A phenylalanine that lies exposed on a helix is the most distinctive feature of this target site. The target was the RNA-binding PUA-like domain-containing protein annotated as an rRNA small subunit methyltransferase F, from Candidatus Korarchaeum cryptofilum. The structures and binding outcomes described here were all computed by a prediction model; none was measured.

Target sequence: MKEFLEWVKDWFGSEISGVELFPSGKDKIRACSPEAKVEISNVFLRGVYVAKRAPYGFIISIEGSFIIGRSAKRHLVDLSESDFRRWMRGDYIELKLPEKGVYIVRYGEVFAGSGYYDGRVLRNLIPKVRTLEREG

Starting binder sequence: NNYTVAEYKGILLGGLSAFEAYFLDDVRKGAKGLSYDQEYKIKLSIIRLRNMVIKAETNAQLDKIGEEFTKLVDDYDAR

Co-folded model of the target and the binder:
């Protein structure tokens, strides 16, 4: 948890607010409303999935990209509508970004997960099951 | 009827997650014959509604979001 919060601050320049973060399982981080933490209800304690540890940092979920991205000052990538439509189908995007690493993807006011920039392409880190990818 | 904000958020987030799962399963199977443009617009709507729930501070705001969510589901089922 402490490592994740430091990474979010250092890498994105983001201050997380309005939610309570908690570890879930071995490698995941979830978020709930602050009131849910003190109001014990089994139905409402699961929270939203925010992030999963990876060798290059953390994979940020669609929900996590809003929670982190709305105050992020660095490592946001704004896509055109045409690229964003491809992104939502699970495609990678070719573009020029200043640094290798994890970027949060934004289109207008919508945050749509994260990608890893390897210097040439932004690899799509959205799990296939959450994309508009059709069966082959 | 007298949910706390946190309880109401949990109900709406649970509903949105369930709907997204059913919607994406239909997309993979081609069950409703939707175009990519239709699928894209529905996916964006789900994302926007979920973000509105996360951001909401009052039950009145959540009531409004719930009405929009219900309309999205009803419109989808009518296809």
């Amino acid at each position: 948890m402490k490592e994740f919060l430091e990474w979010v601050k250092d890498w994105f320049g983001s201050e997380i607010s309005g939610v309570e973060l908690f570890p879930s399982g071995k490698d995941k981080i979830r978020a709930c409303s602050p009131e849910a933490k003190v109001e014990i209800s089994n139905v409402f304690l699961r929270g939203v999935y925010v992030a999963k540890r990876a060798p290059y940092g953390f994979i940020i979920s669609i929900e996590g990209s809003f929670i982190i991205g709305r105050s992020a000052k660095r490592h946001l990538v704004d896509l055109s509508e045409s690229d964003f439509r491809r992104w939502m189908r699970g495609d990678y995007i070719e573009l020029k970004l200043p640094e290798k690493g994890v970027y949060i993807v934004r289109y207008g006011e919508v945050f749509a997960g994260s990608g890893y920039y390897d210097g040439r392409v932004l690899r799509n880190l959205i799990p296939k099951v959450r994309t508009l990818e059709r069966e082959g | 009827n007298n949910y706390t904000v946190a309880e109401y958020k949990g109900i709406l987030l649970g509903g949105l997650s369930a709907f997204e799962a059913y919607f994406l399963d239909d997309v993979r199977k081609g069950a409703k014959g939707l175009s990519y443009d239709q699928e894209y617009k529905i996916k964006l709507s789900i994302i926007r509604l979920r973000n509105m729930v996360i951001k909401a501070e009052t039950n009145a705001q959540l009531d409004k979001i719930g009405e929009e969510f219900t309309k999205l589901v009803d419109d989808y089922d009518a296809r």

The phenylalanine is the target's Phe66. Beside it the target offered Ile62 and Val110, then a second helix carrying Phe84, Arg85, Met88 and Arg89, and finally a loop running from Lys128 to Arg134. The site was therefore greasy in the middle and largely basic at its rim, with Glu63 as an acidic exception. The 79-residue binder covered it with two helices. Its second helix crossed the greasy centre, while its first lay along the loop. Each mutant below was compared with the template, meaning the best design up to that point.

**Mutant 1: positions 10 and 51**

Alanine in place of Gly10, on the first helix, was combined with threonine in place of Asn51, on the second. The pair was predicted to be tolerated, with no clear change, and the template was kept. Gly10 had only grazed the target's Phe44, and Ala10 made no steady contact. Thr51 still packed against Phe66, as Asn51 had. Contact between the binder's Ile47 and Val110 was lost, without a visible cost in the prediction.

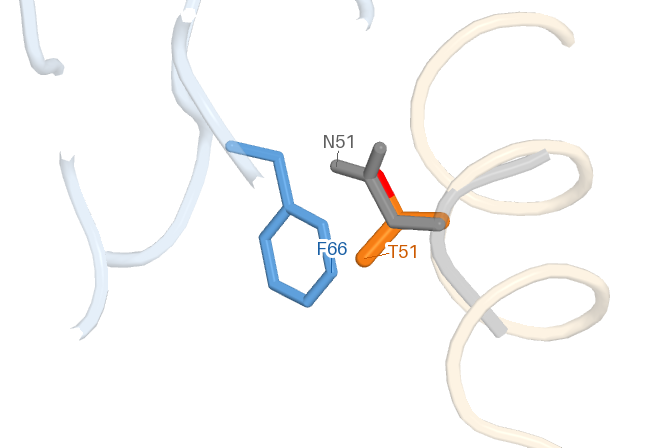
Threonine in place of the binder's Asn51 (old side chain gray, new one orange), with the target's Phe66 in blue. The close-ups each come from a single predicted structure, whose polar contacts are dashed; the discussion ignores those that don't recur across predictions.

**Mutant 2: positions 7 and 13**

Aspartate replaced Glu7 and methionine replaced Leu13, both on the first helix. Computed binding stayed level, so the template did not change. Met13 kept the packing of Leu13 against the target's Val48, plausibly because both side chains are greasy and of similar size. Residue 7 made only slight contact in either form.

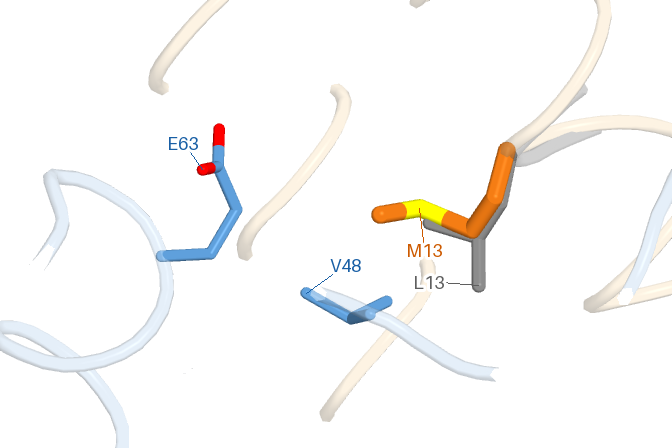
Methionine in place of the binder's Leu13, with the target's Val48 and Glu63.

**Mutant 3: positions 7 and 47**

This mutant carried leucine in place of Glu7 and phenylalanine in place of Ile47. Together the edits were predicted to be severely damaging, and the template was retained. Ile47 had packed on the target's Ile62 and Val110; Phe47 kept both and added Met88 and Ala112. More contact did not mean better predicted binding. The larger ring may have been too bulky for this central spot, but the edit at position 7 was not tested separately.

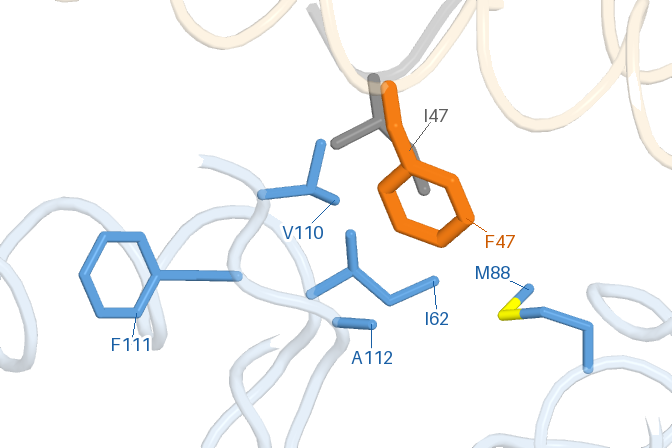
Phenylalanine in place of the binder's Ile47, with the target's Ile62, Met88, Val110, Phe111 and Ala112.

**Mutant 4: positions 34 and 51**

Histidine in place of Leu34, in the loop between the helices, was paired with isoleucine in place of Asn51. The mutant was less likely to bind, by the model, and was set aside. The main contacts survived: the backbone of residue 34 still hydrogen-bonded to the target's Arg134, and Ile51 still packed on Phe66. Elsewhere, the binder's Arg28 and Glu39 lost packing on Val129 and Leu132. The contacts do not show which edit was responsible.

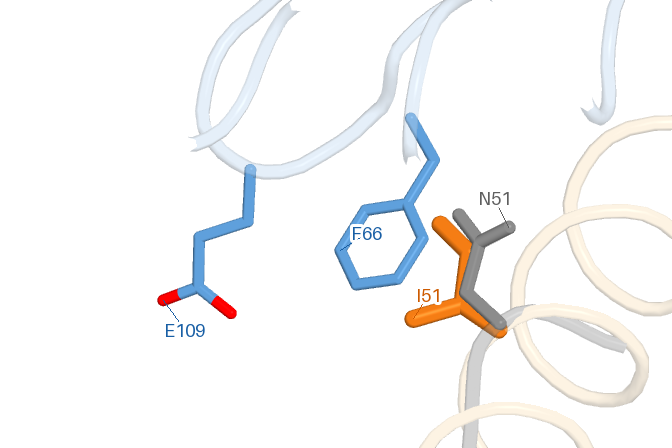
Isoleucine in place of the binder's Asn51, with the target's Phe66 and Glu109.

**Mutant 5: positions 48 and 51**

Lysine replaced Arg48 and glutamine replaced Asn51, one turn apart on the second helix. Computed binding went up, and this mutant became the template. Lys48 packed on the target's Val110 just as Arg48 had. Gln51 kept its place against Phe66 and also formed side-chain hydrogen bonds to the backbone of Glu109 and Phe111. The longer amide probably helped by reaching these polar groups, though the two edits were not separated.

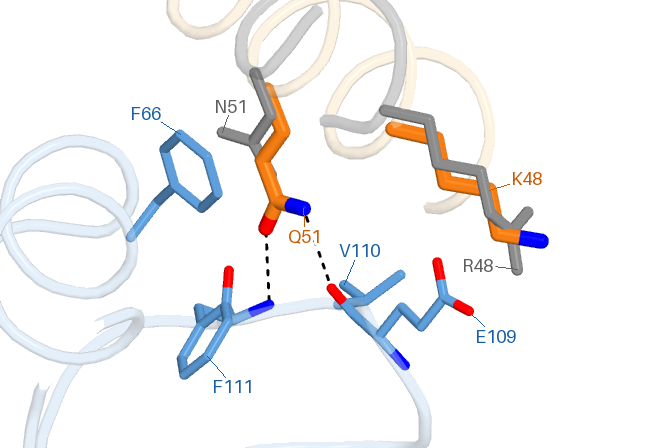
Glutamine in place of the binder's Asn51 and lysine in place of Arg48, with the target's Phe66, Glu109, Val110 and Phe111.

**Mutant 6: position 7**

The single edit was glutamine in place of Glu7. It was predicted to be tolerated, and the template stood. Glu7 had no steady partner in the template, and Gln7 only brushed the target's Leu45. Removing a charge here probably mattered little because nothing nearby depended on it.

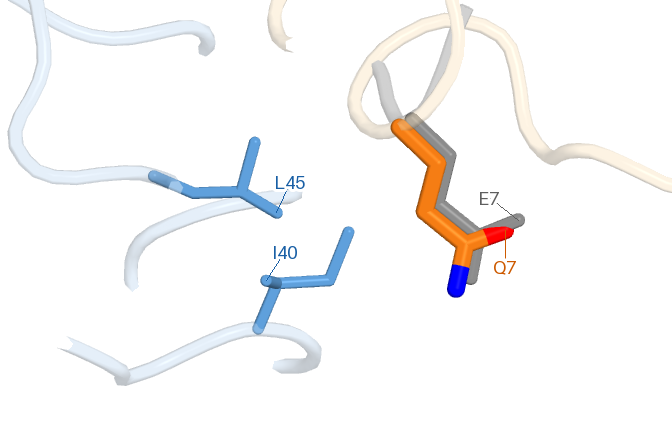
Glutamine in place of the binder's Glu7, with the target's Ile40 and Leu45.

**Mutant 7: positions 37 and 40**

Glutamine took the place of Asp37 and glutamate the place of Tyr40, both facing the target's arginine-bearing helix. The pair was predicted to be damaging, and the template was kept. Asp37 lost its salt bridge with Arg85, while Glu40 gained salt bridges with Arg85 and Arg89. Glu40 gave up the packing of Tyr40 on Phe84, and the neighbouring Tyr36 lost its contacts with Arg85 and Leu132. The new charge pairs apparently did not make up for the lost ring, although the edit at position 37 may have contributed.

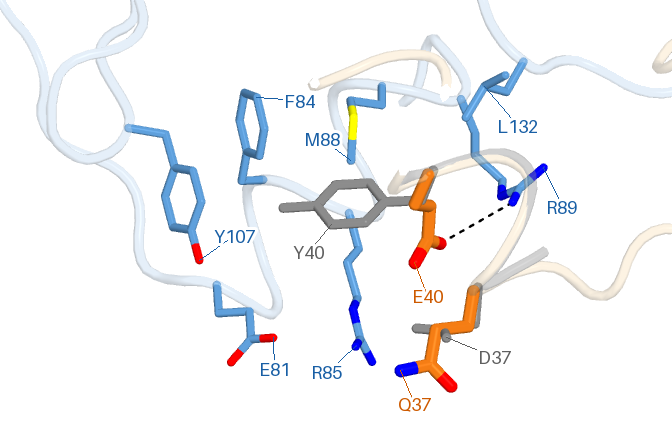
Glutamate in place of the binder's Tyr40 and glutamine in place of Asp37, with the target's Glu81, Phe84, Arg85, Met88, Arg89, Tyr107 and Leu132.

**Mutant 8: position 40**

Here alanine in place of Tyr40 was the only edit. Computed binding went down, and the template remained. Tyr40 had packed on the target's Phe84, Arg85 and Met88; Ala40 only grazed Arg85 and Leu132. The simplest inference is that the small side chain left the surface uncovered.

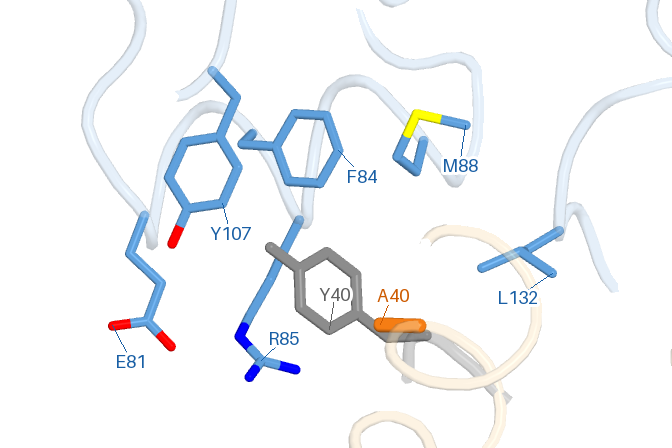
Alanine in place of the binder's Tyr40, with the target's Glu81, Phe84, Arg85, Met88, Tyr107 and Leu132.

**Mutant 9: position 43**

Methionine replaced Lys43, in the middle of the second helix. By the model this mutant was more likely to bind, and it became the new template. Lys43 had packed on the target's Met88 and Leu132 and hydrogen-bonded to the backbone of Arg130, but its positive charge sat close to that arginine's own. Met43 kept the packing and lost the hydrogen bond. Relief from the like charge is a likely reason for the gain.

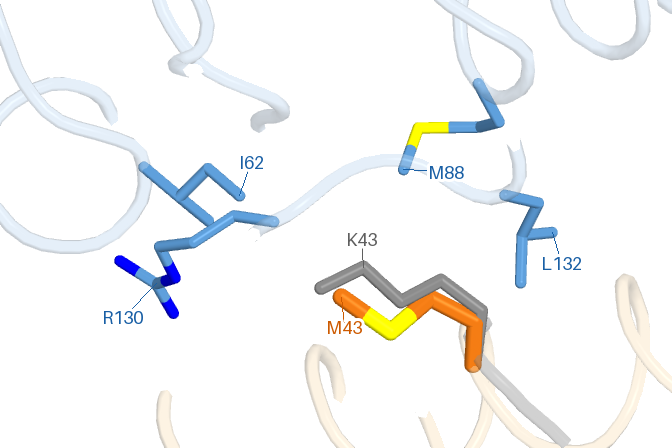
Methionine in place of the binder's Lys43, with the target's Ile62, Met88, Arg130 and Leu132.

**Mutant 10: position 22**

Lysine was placed at position 22 of the first helix, replacing a tyrosine. The edit was predicted to be tolerated, and the template was unchanged. Neither side chain made steady contact with the target, which fits the flat result. Small new contacts at the binder's Val27 and Ile54 brought no clear predicted gain.

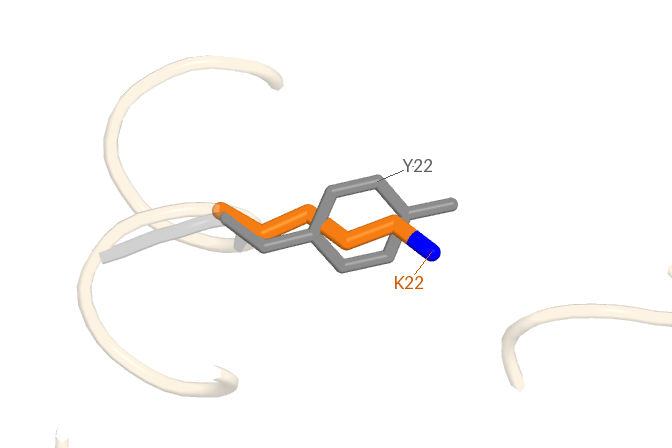
Lysine in place of the binder's Tyr22, with no target residue close enough to be drawn.

**Mutant 11: positions 44 and 51**

Tyrosine in place of Leu44 came together with asparagine in place of Gln51. The combination was predicted to be damaging, so the template was kept. Tyr44 still packed on the target's Val110 and gained a side-chain hydrogen bond to the backbone of Glu109. Asn51 kept Phe66 but lost both of the backbone hydrogen bonds made by Gln51. That loss may explain the drop, but the bulkier residue at position 44 cannot be excluded.

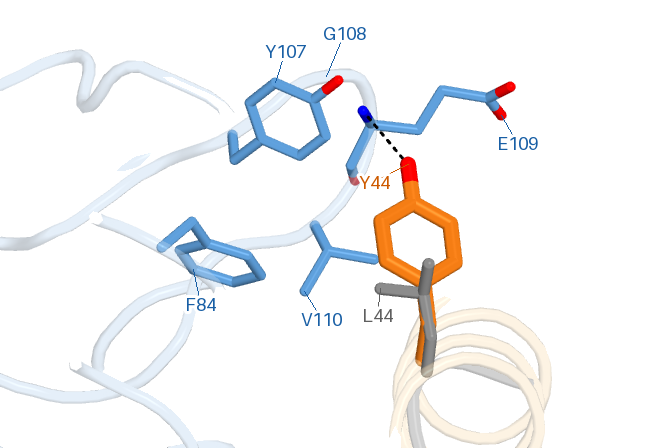
Tyrosine in place of the binder's Leu44, with the target's Phe84, Tyr107, Gly108, Glu109 and Val110.

**Mutant 12: position 5**

Near the start of the first helix, lysine replaced Val5. Computed binding was essentially unchanged, and the template stayed. Val5 had only grazed the target's Glu35, whereas Lys5 formed a salt bridge with it. Opposite charges suited each other, yet the contacts do not explain why the new pair brought no predicted gain.

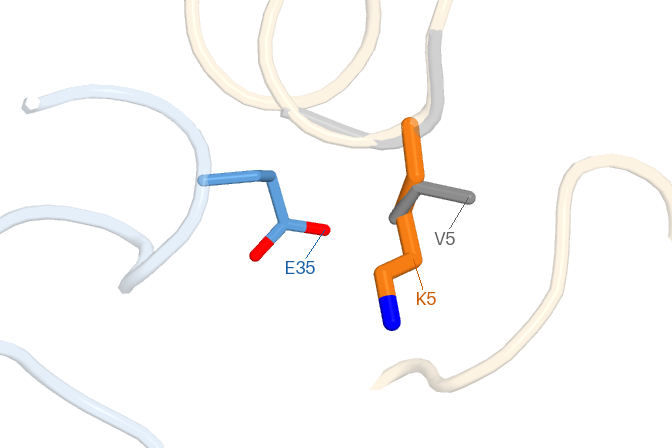
Lysine in place of the binder's Val5, with the target's Glu35.

**Mutant 13: position 79**

Leucine replaced Arg79, the binder's final residue. The edit was predicted to be tolerated, with the template kept. Neither side chain touched the target steadily, so a neutral result was unsurprising.

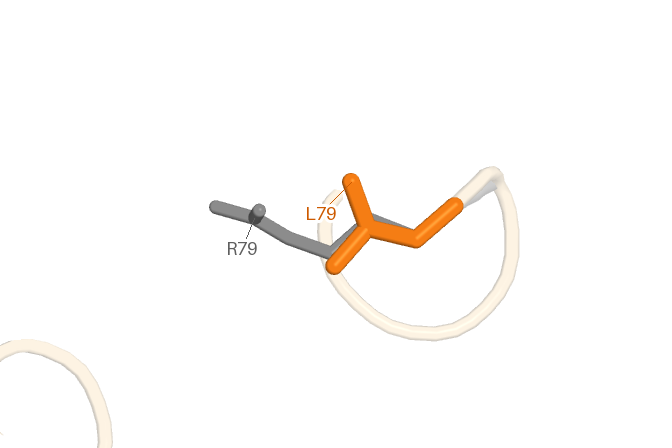
Leucine in place of the binder's Arg79, with no target residue close enough to be drawn.

**Mutant 14: position 20**

Isoleucine in place of Glu20, on the first helix, was tested alone. It was predicted to be severely damaging, and the template was retained. Glu20 had sat near the like-charged Glu63 of the target but formed a salt bridge with Arg130. Ile20 had no steady contact. Losing the partner of Arg130 probably outweighed any relief at Glu63.

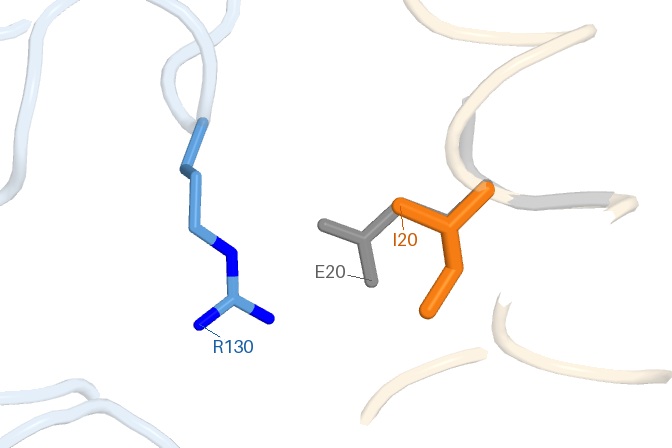
Isoleucine in place of the binder's Glu20, with the target's Arg130.

**Mutant 15: positions 23 and 54**

Lysine replaced Phe23 on the first helix, and alanine replaced Ile54 on the second. Computed binding fell sharply, and the template was kept. Phe23 had packed on the target's Leu132, which Lys23 scarcely reached. Ala54 still touched Phe66, though with a smaller side chain. Both edits removed greasy surface, a plausible cause, but their shares cannot be divided.

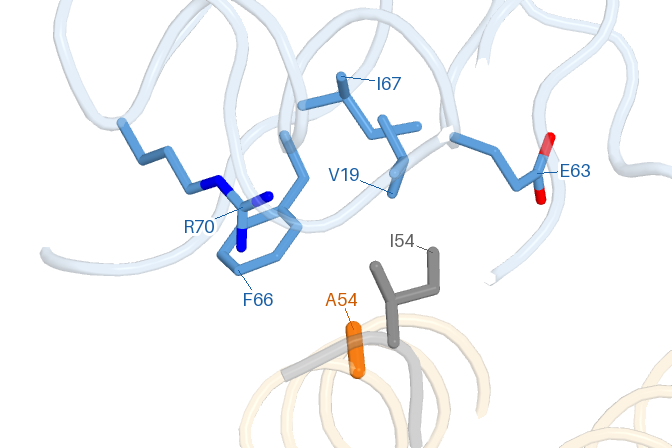
Alanine in place of the binder's Ile54, with the target's Val19, Glu63, Phe66, Ile67 and Arg70.

**Mutant 16: positions 40 and 55**

Phenylalanine in place of Tyr40 was joined by asparagine in place of Lys55. The pair was predicted to be tolerated, and the template was not replaced. Phe40 kept the packing on the target's Phe84, Arg85 and Met88. Asn55 stayed against Phe66 and gained a hydrogen bond to Arg70. The aromatic ring at position 40 therefore seemed to matter more than its hydroxyl.

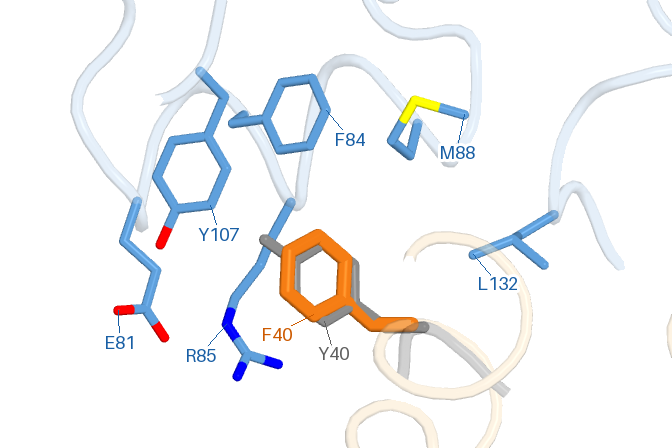
Phenylalanine in place of the binder's Tyr40, with the target's Glu81, Phe84, Arg85, Met88, Tyr107 and Leu132.

**The resulting design and what the target wants**

The best design was the template from mutant 9, which carried Lys48, Gln51 and Met43. It was predicted to bind far better than the starting design.

Final binder sequence: NNYTVAEYKGILLGGLSAFEAYFLDDVRKGAKGLSYDQEYKIMLSIIKLRQMVIKAETNAQLDKIGEEFTKLVDDYDAR

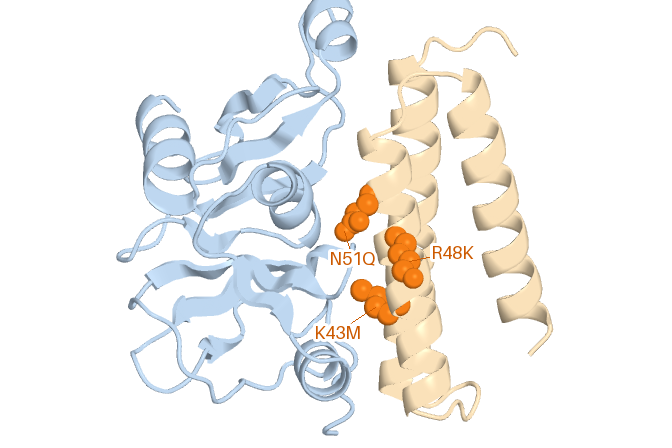
The whole final complex, with the target in pale blue, the binder in pale orange and the side chains that differ from the start as orange spheres.

The predictions favored a binder whose second helix laid greasy and aromatic side chains across the target's centre. Position 40 called for an aromatic ring over Phe84, Arg85 and Met88; neither alanine nor, in a paired mutant, glutamate replaced it well. Position 43 favored an uncharged, greasy side chain such as methionine, which packed on Met88 and Leu132 without placing a positive charge beside Arg130. Position 51 appeared to suit glutamine, long enough to cover Phe66 and hydrogen-bond to the neighbouring backbone, although it was only ever tested alongside other edits.

On the first helix, position 20 needed an acidic side chain to pair with Arg130. Phe23 and Ile54 were probably best left large and greasy, and Ile47 best left unenlarged, but each of these was changed only in a pair. Positions 5, 22 and 79 had little predicted influence, as did position 7 when its side chain stayed polar. What the predictions advised against was extra positive charge near Arg130, loss of the ring at position 40, and the assumption that an added contact or salt bridge must improve binding.